Reshaping a minibinder against a TetR/AcrR regulator domain

A tryptophan, with its broad, flat indole ring, is the landmark of this mostly helical site. It belongs to our target, the TetR/AcrR family transcriptional regulator C-terminal domain-containing protein from Actinomycetes. Every structure and every verdict on binding here comes from computation, not experiment.

Target sequence: MADLAQGARPREAIRALALGLFDAIDVHPWVGTQLSRAPWLAAIPQIFEGFGSRLEELGVPEEAQFDATSTLVIHVRGVAGQNAANARLLAHRTDRTAFLGEIAQQWAQLDPARYPFVHRVAAQLPEHDDREQFLAGIDLILGGIEAAHPGPSART

Starting 71-residue minibinder: SENEKIIKEMKEIGKIFASKPDPTPEERKEILEEAFKRFEEIFKNAKSEEAKELAASAFMAYLVQFLVENN

Predicted complex (target, then binder):
């Protein structure tokens, strides 16, 4: 159990950093726009350092740290940019659920022989919670990293 | 230049943080929110893409520092 507690701290710190970034940028979508447009924004090293140092503490091997860190940063940037773009699109429309519901209906009109999966999940577009989906992505990334690099701090 | 003005503003915000070396959680949040307002104002008035990027970078720098210090 000591190994689990040690692994939980850096993992929780990564989740907290990611959610804090998501929440602040969600309130300030102009930042999300800049993150998506300027992939090497001057603040990127600080984000890398925040995630990378904690992945190191988690026991990720040195040769895997850059790719693992980059994956977390890309996820943050991608979601922040998409949320900023959606905020701009919704500025002159009814609400998020109604807008995404229209998109879901368009997905449902695609050829089901060519797009069987898209047909099956279309209703999830207007129903999903952006914050929950973002965190699920962080957890998938962390789970994949731990499965590929089962170090001492990854024991359960 | 716009960049010089932004860098000067970053230093002024840094002085605000330094003026309260052991702030309460609410004081930290208030200082951070003030910094965010100042960088957003710089972004709105920016004429160049470089100034817009620098304002966003400053915003992110203070945000990341705040988040790291609370974890």
């Amino acid at each position: 159990m000591a190994d689990l507690a040690q692994g939980a701290r850096p993992r929780e710190a990564i989740r907290a950093l990611a959610l804090g970034l998501f929440d602040a940028i969600d309130v300030h979508p102009w930042v999300g726009t800049q993150l998506s447009r300027a992939p090497w924004l001057a603040a990127i090293p600080q984000i890398f350092e925040g995630f990378g140092s904690r992945l190191e503490e988690l026991g990720v091997p040195e040769e895997a740290q850059f790719d693992a860190t980059s994956t977390l940063v890309i996820h943050v940037r991608g979601v922040a940019g998409q949320n900023a773009a959606n905020a701009r699109l919704l500025a002159h429309r009814t609400d998020r659920t109604a807008f995404l519901g229209e998109i879901a209906q368009q997905w449902a009109q695609l050829d089901p022989a060519r797009y069987p999966f898209v047909h099956r999940v279309a209703a999830q577009l207007p129903e999903h919670d952006d914050r929950e989906q973002f965190l699920a992505g962080i957890d998938l990334i962390l789970g994949g990293i731990e499965a590929a690099h089962p170090g001492p701090s990854a024991r359960t | 230049s716009e960049n010089e003005k932004i860098i000067k503003e970053m230093k002024e915000i840094g002085k605000i943080f330094a003026s309260k070396p052991d702030p309460t959680p609410e004081e930290r949040k208030e200082i951070l929110e003030e910094a965010f307002k100042r960088f957003e104002e710089i972004f709105k008035n920016a004429k160049s893409e470089e100034a817009k990027e620098l304002a966003a970078s400053a915003f992110m720098a203070y945000l990341v520092q705040f988040l790291v210090e609370n974890n």

The binder lays helix 3 (including positions 53 to 68) along the target, with helix 2 (including 33 to 43) beside the target's Trp30. Each mutant is compared with the parent sequence, meaning the best design so far. Swaps are always in the binder, and numbered three-letter residues are the target's unless marked as the binder's.

1. Problem: What is the expected affinity change for S57N+A61I? Solution: None to speak of. The new asparagine keeps serine's hydrogen bond to the Ala42 backbone and adds one to Ala43, while isoleucine rests on Ala43 and Gln46, which alanine only grazed. Contacts with Leu41 and Arg54 fade elsewhere, perhaps cancelling the gains. The parent sequence stays.

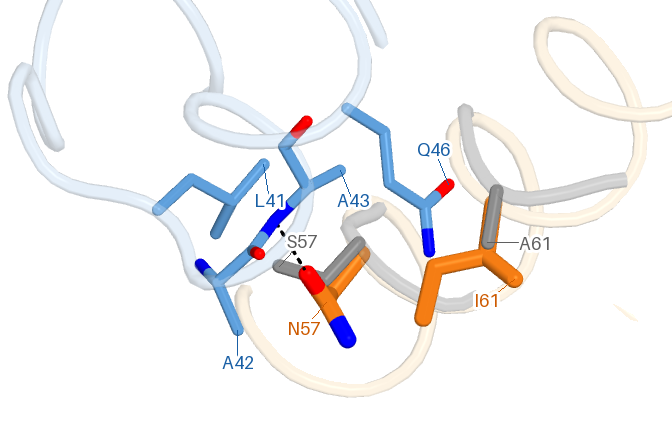
S57N+A61I beside Leu41, Ala42, Ala43 and Gln46, with old side chains gray, new ones orange and target residues blue. Only one of the repeated predictions is pictured each time, with dashes for its possible hydrogen bonds; some don't hold up in repeat predictions, and the text doesn't count them.

2. Problem: Is E40D+S57Y+F59T+V68H predicted to bind less or more avidly than the parent sequence? Solution: Far less avidly. Aspartate and histidine make new hydrogen bonds, but tyrosine gives up the one to Ala42. Threonine keeps only Trp30 from phenylalanine's cluster of His28, Trp30 and Val31, and the binder's Met60 leaves Ala43 and Ile47. The polar gains may not repay the lost packing.

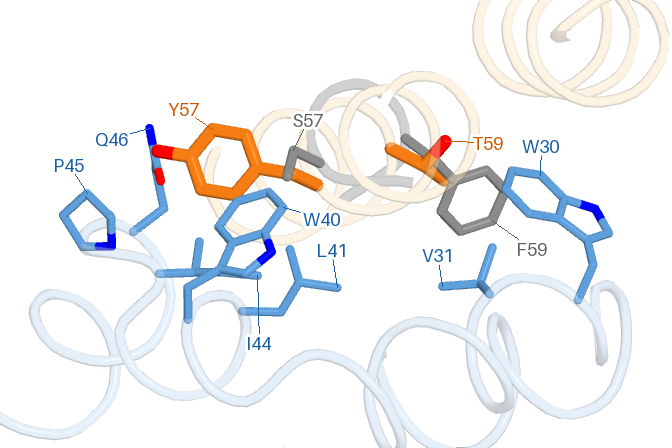
S57Y and F59T near Trp30, Val31, Trp40, Leu41 and Ile44.

3. Problem: How is modelled binding affected by F43V+F59E+V64T+N71D? Solution: It isn't, really. Glutamate trades ring packing on Trp30 and Val31 for a hydrogen bond to His28, and threonine adds Ile47. Valine loses Gln34, and aspartate, in the terminal loop, loses Ala16. The binder's Phe36 and Phe39 move onto the target and may compensate. Nothing is carried forward.

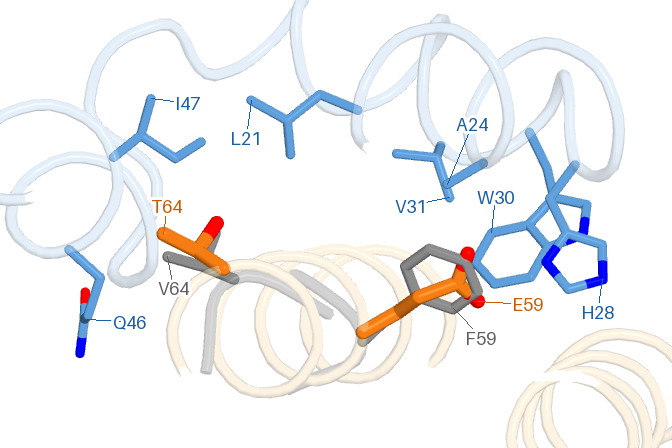
F59E and V64T near His28, Trp30, Val31, Gln46 and Ile47.

4. Problem: Does M60T+V64Y+L67Y+N71Y retain less predicted affinity than the parent sequence? Solution: Yes, far less, and no reliable pose emerges. Methionine had reached a greasy patch including Val31, Leu35 and Ile47, while leucine lay against Leu17, Gly20 and Leu21. Shortening the first while adding bulky tyrosines along the same face plausibly spoils the fit.

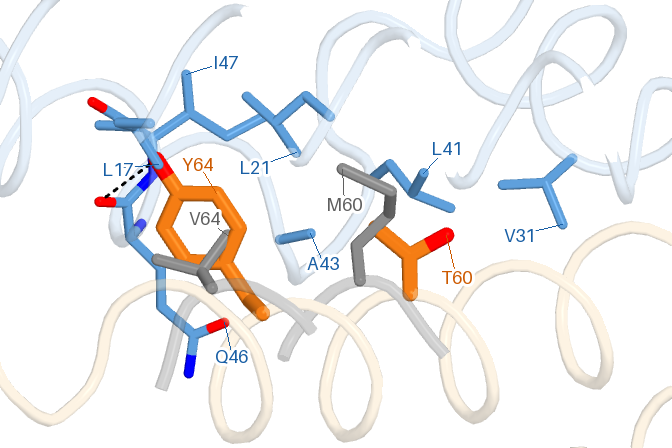
M60T and V64Y with Leu21, Val31, Ala43, Gln46 and Ile47.

5. Problem: What affinity change is expected for F43L+E53Y+A61S+L63I? Solution: A decrease. Serine gains a hydrogen bond to Gln46, but leucine loses Gln34 and tyrosine loses Ala38. Isoleucine, branching close to the backbone, only brushes Ala24, where leucine met both Leu21 and Ala24. The binder's Ser57 also lets go of Ala42, so several small losses may add up.

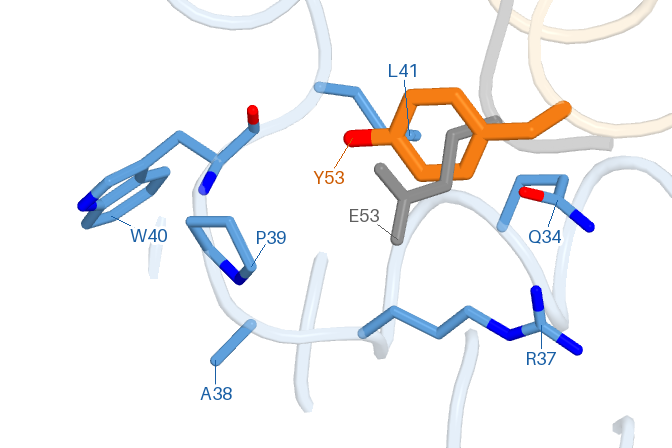
E53Y near Gln34, Arg37, Ala38 and Leu41.

6. Problem: Should F43T+S57E+M60V+V68I bind less or more avidly in the model? Solution: More avidly, and it becomes the parent sequence. The pose shifts. Valine sits against Trp30, Val31, Gln34 and Leu35, while isoleucine extends position 68 to Leu17, Gln46 and Gly50, its backbone hydrogen-bonding to Arg54. Glutamate trades Ala42 for Leu41. Threonine leaves the interface, and the binder's Phe36 and Phe39 settle on Trp30. This repacking may explain the gain, though no single swap can claim it.

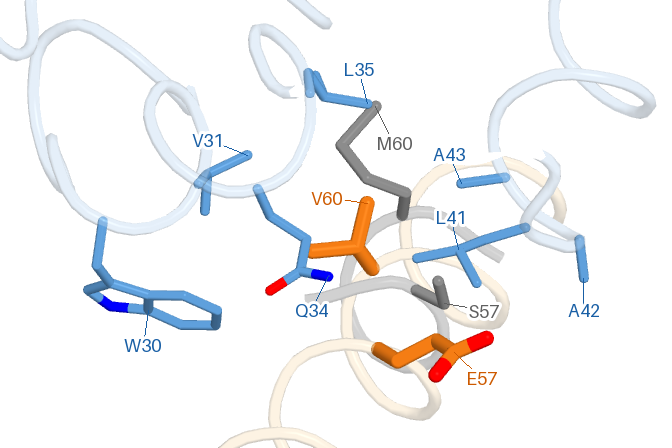
M60V and S57E near Trp30, Val31, Gln34, Leu35 and Leu41.

7. Problem: How does E57L+Q65H affect predicted binding? Solution: Very negatively. Leucine touches Leu41 just as glutamate did, but histidine loses glutamine's hydrogen bond to Gln46. Perhaps more importantly, the binder's Phe36, Phe59 and Val60 all come off Trp30.

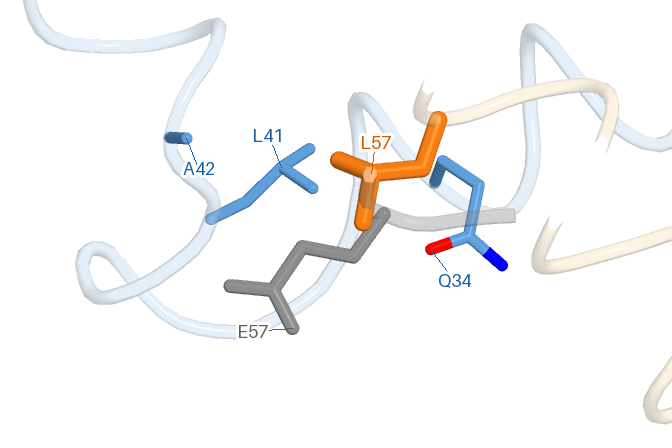
E57L beside Gln34, Leu41 and Ala42.

8. Problem: Is F39Y+E53D+F59Y+L67M expected to retain less affinity than the parent sequence? Solution: Yes, much less. Both tyrosines stay on Trp30, as the phenylalanines did. Aspartate, a carbon shorter than glutamate, no longer hydrogen-bonds to Gln34, and methionine keeps Gly20 but loses Leu21. These conservative-looking swaps may demand a reach and shape they lack.

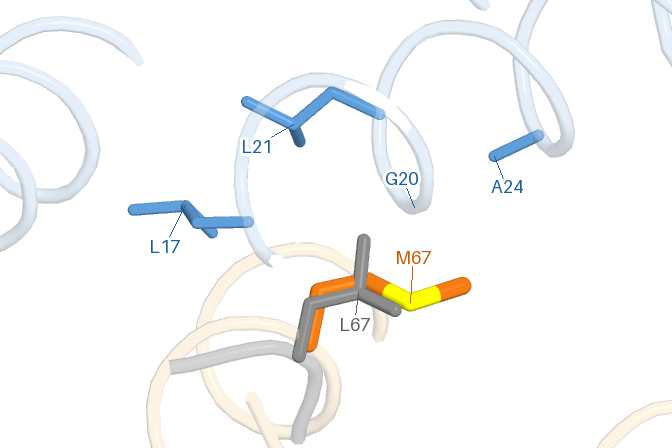
L67M near Leu17, Gly20, Leu21 and Ala24.

9. Problem: What is the expected affinity change for E53I+F59I+V60F+L63R? Solution: A large decrease, with no trustworthy pose. Isoleucine cannot make glutamate's hydrogen bond to Gln34, and position 59 loses the ring that met Trp30. Phenylalanine may crowd valine's niche, while arginine brings charge to where leucine touched the nonpolar Val31.

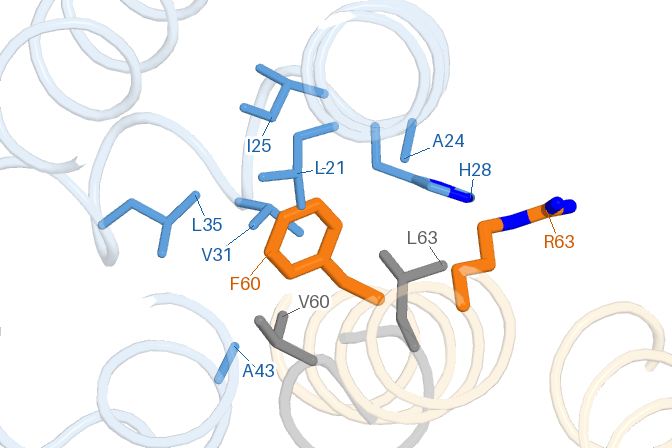
V60F and L63R with Leu21, Ala24, Val31 and Leu35.

10. Problem: Is E33D+F39H predicted to bind less or more avidly? Solution: About equally avidly, so the parent sequence stays. Position 33 has no lasting target contact either way. Histidine takes phenylalanine's place on Trp30, suggesting that a smaller, more polar ring can serve here, although the binder's Val60 slips off that tryptophan.

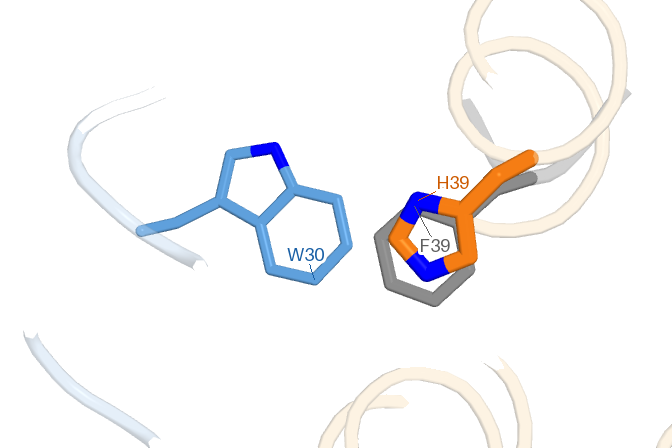
F39H beside Trp30.

11. Problem: How is computed binding affected by F36V+A61L? Solution: Negatively, by a wide margin. Phenylalanine spanned His28, Trp30 and Val31, but valine reaches only His28. Leucine packs against Ala42, Ala43 and Gln46, yet the hydrogen bonds from binder positions 61 and 65 to Gln46 disappear. The missing ring is a plausible cause, though it is not tested alone.

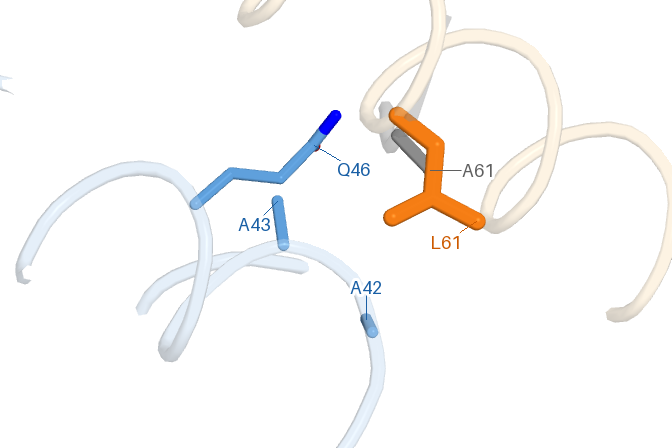
A61L beside Ala42, Ala43 and Gln46.

12. Problem: Does E53Y+A56L+E57K+V64A retain less predicted affinity? Solution: Yes, far less. The pose shifts, with tyrosine and leucine meeting Trp40 and lysine leaving Leu41. Alanine still touches Gln46 and Ile47. Position 53 loses its hydrogen bond to Gln34, and binder positions 56, 59 and 60 abandon Trp30, for which Trp40 seems a poor substitute.

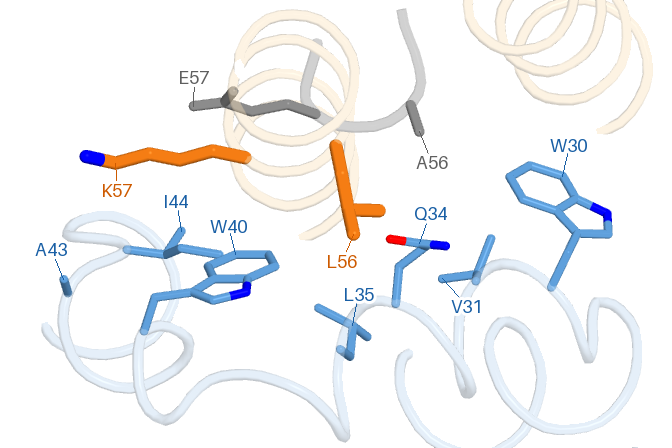
A56L and E57K near Trp30, Gln34, Leu35, Trp40 and Ile44.

13. Problem: What affinity change is expected for F36K+F59L+V64M+Q65K? Solution: A large decrease. In a shifted pose, methionine adds Leu17 and Leu21 to valine's contacts. However, both replacements for phenylalanine leave Trp30, and the lysine at 65 loses the hydrogen bond to Gln46. Extra packing elsewhere apparently cannot make up for this.

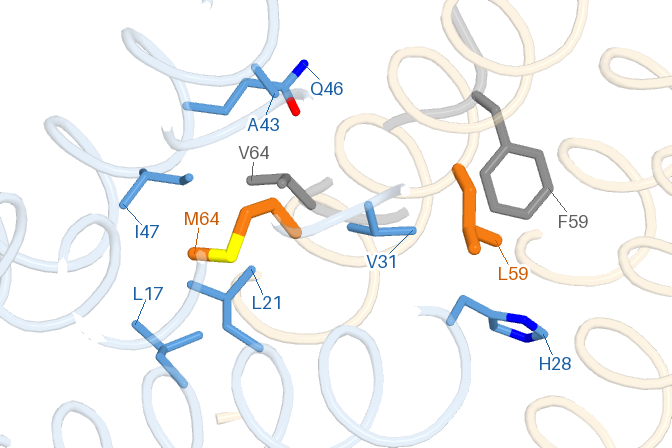
V64M and F59L near Leu17, Leu21, Val31, Gln46 and Ile47.

14. Problem: Is L67H+I68H modelled to bind less or more avidly? Solution: Far less avidly, and the pose becomes uncertain. Leucine and isoleucine had covered Leu17, Gly20, Leu21 and Gly50. Glycines leave shallow hollows in a helix surface, which probably suit aliphatic side chains better than polar rings.

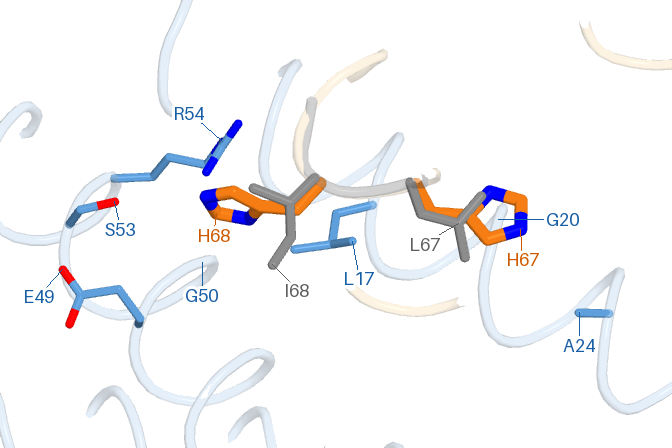
L67H+I68H laid onto the parent sequence's pose, near Leu17, Gly20, Gly50 and Arg54.

15. Problem: How does A56S+E57Q+F59L+L63F affect predicted binding? Solution: Very negatively. Positions 56, 57 and 59 keep their partners among Trp30, Gln34 and Leu41. The new phenylalanine meets Ala24 instead of Val31, which the binder's Phe36 also loses. Uncovering Val31 may matter, but the contacts hardly account for so large a drop.

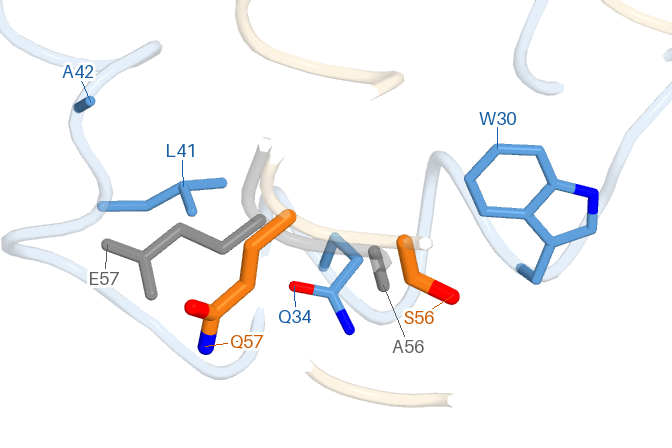
A56S and E57Q near Trp30, Gln34, Leu41 and Ala42.

16. Problem: Is F39W+I68W expected to retain less affinity? Solution: Yes, it retains less. The ring at 39 stays on Trp30. The one at 68 touches Gly50 and Arg54 but forfeits isoleucine's contacts with Leu17 and Gln46 and the backbone hydrogen bond. Tryptophan may be too broad to settle there.

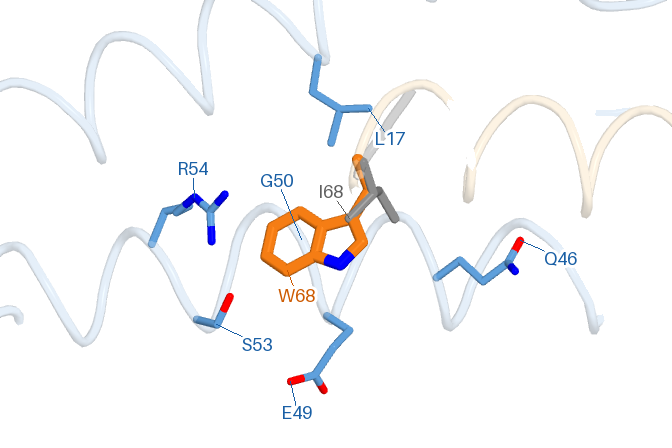
I68W near Leu17, Gln46, Gly50 and Arg54.

17. Problem: What is the expected affinity change for A56R+A61E? Solution: An increase, and both swaps are kept. Arginine packs against Trp30 and Gln34, as alanine did. Glutamate preserves the backbone hydrogen bond to Gln46 and adds packing on Ala42 and Gln46, although the binder's Gln65 loses its own bond there. Long side chains may cover more surface while keeping their charges in water, but the two swaps' shares cannot be separated.

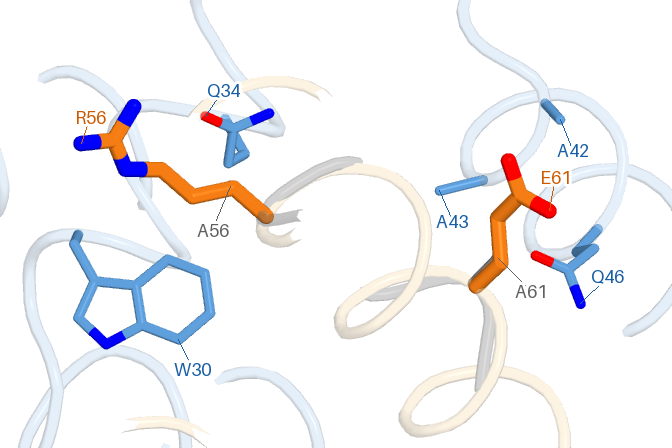
A56R+A61E near Trp30, Gln34, Ala42 and Gln46.

The best design overall combines F43T+S57E+M60V+V68I with A56R+A61E. It is predicted to bind better than the starting design, with a confidently modelled interface.

Final sequence: SENEKIIKEMKEIGKIFASKPDPTPEERKEILEEAFKRFEEITKNAKSEEAKELAREAFVEYLVQFLIENN

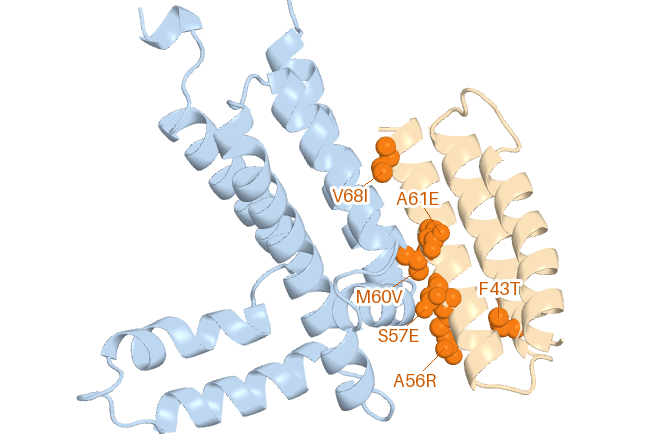
The final complex, with the target pale blue, the binder pale orange and side chains that differ from the start as orange spheres.

So what does this target want? The predictions favor a binder that surrounds Trp30, with phenylalanines at 36 and 59, a ring at 39 (histidine is tolerated) and a compact valine at 60. Along helix 3, they favor aliphatic side chains: leucine at 63 on Val31, valine at 64 on Gln46 and Ile47, leucine at 67 on Gly20 and Leu21, and isoleucine at 68 on Leu17 and Gly50. Long, charged side chains suit the more polar spots, with glutamate at 53 reaching Gln34 and Arg37, arginine at 56 by Trp30 and Gln34, and glutamate at 61 by Gln46.

The predictions disfavor rings at 67 and 68, bulk or charge at 63, removal of the ring at 36, and shifts that pull helix 3 off Trp30. Since every mutant carries several swaps, these are patterns across combinations rather than rules for single residues.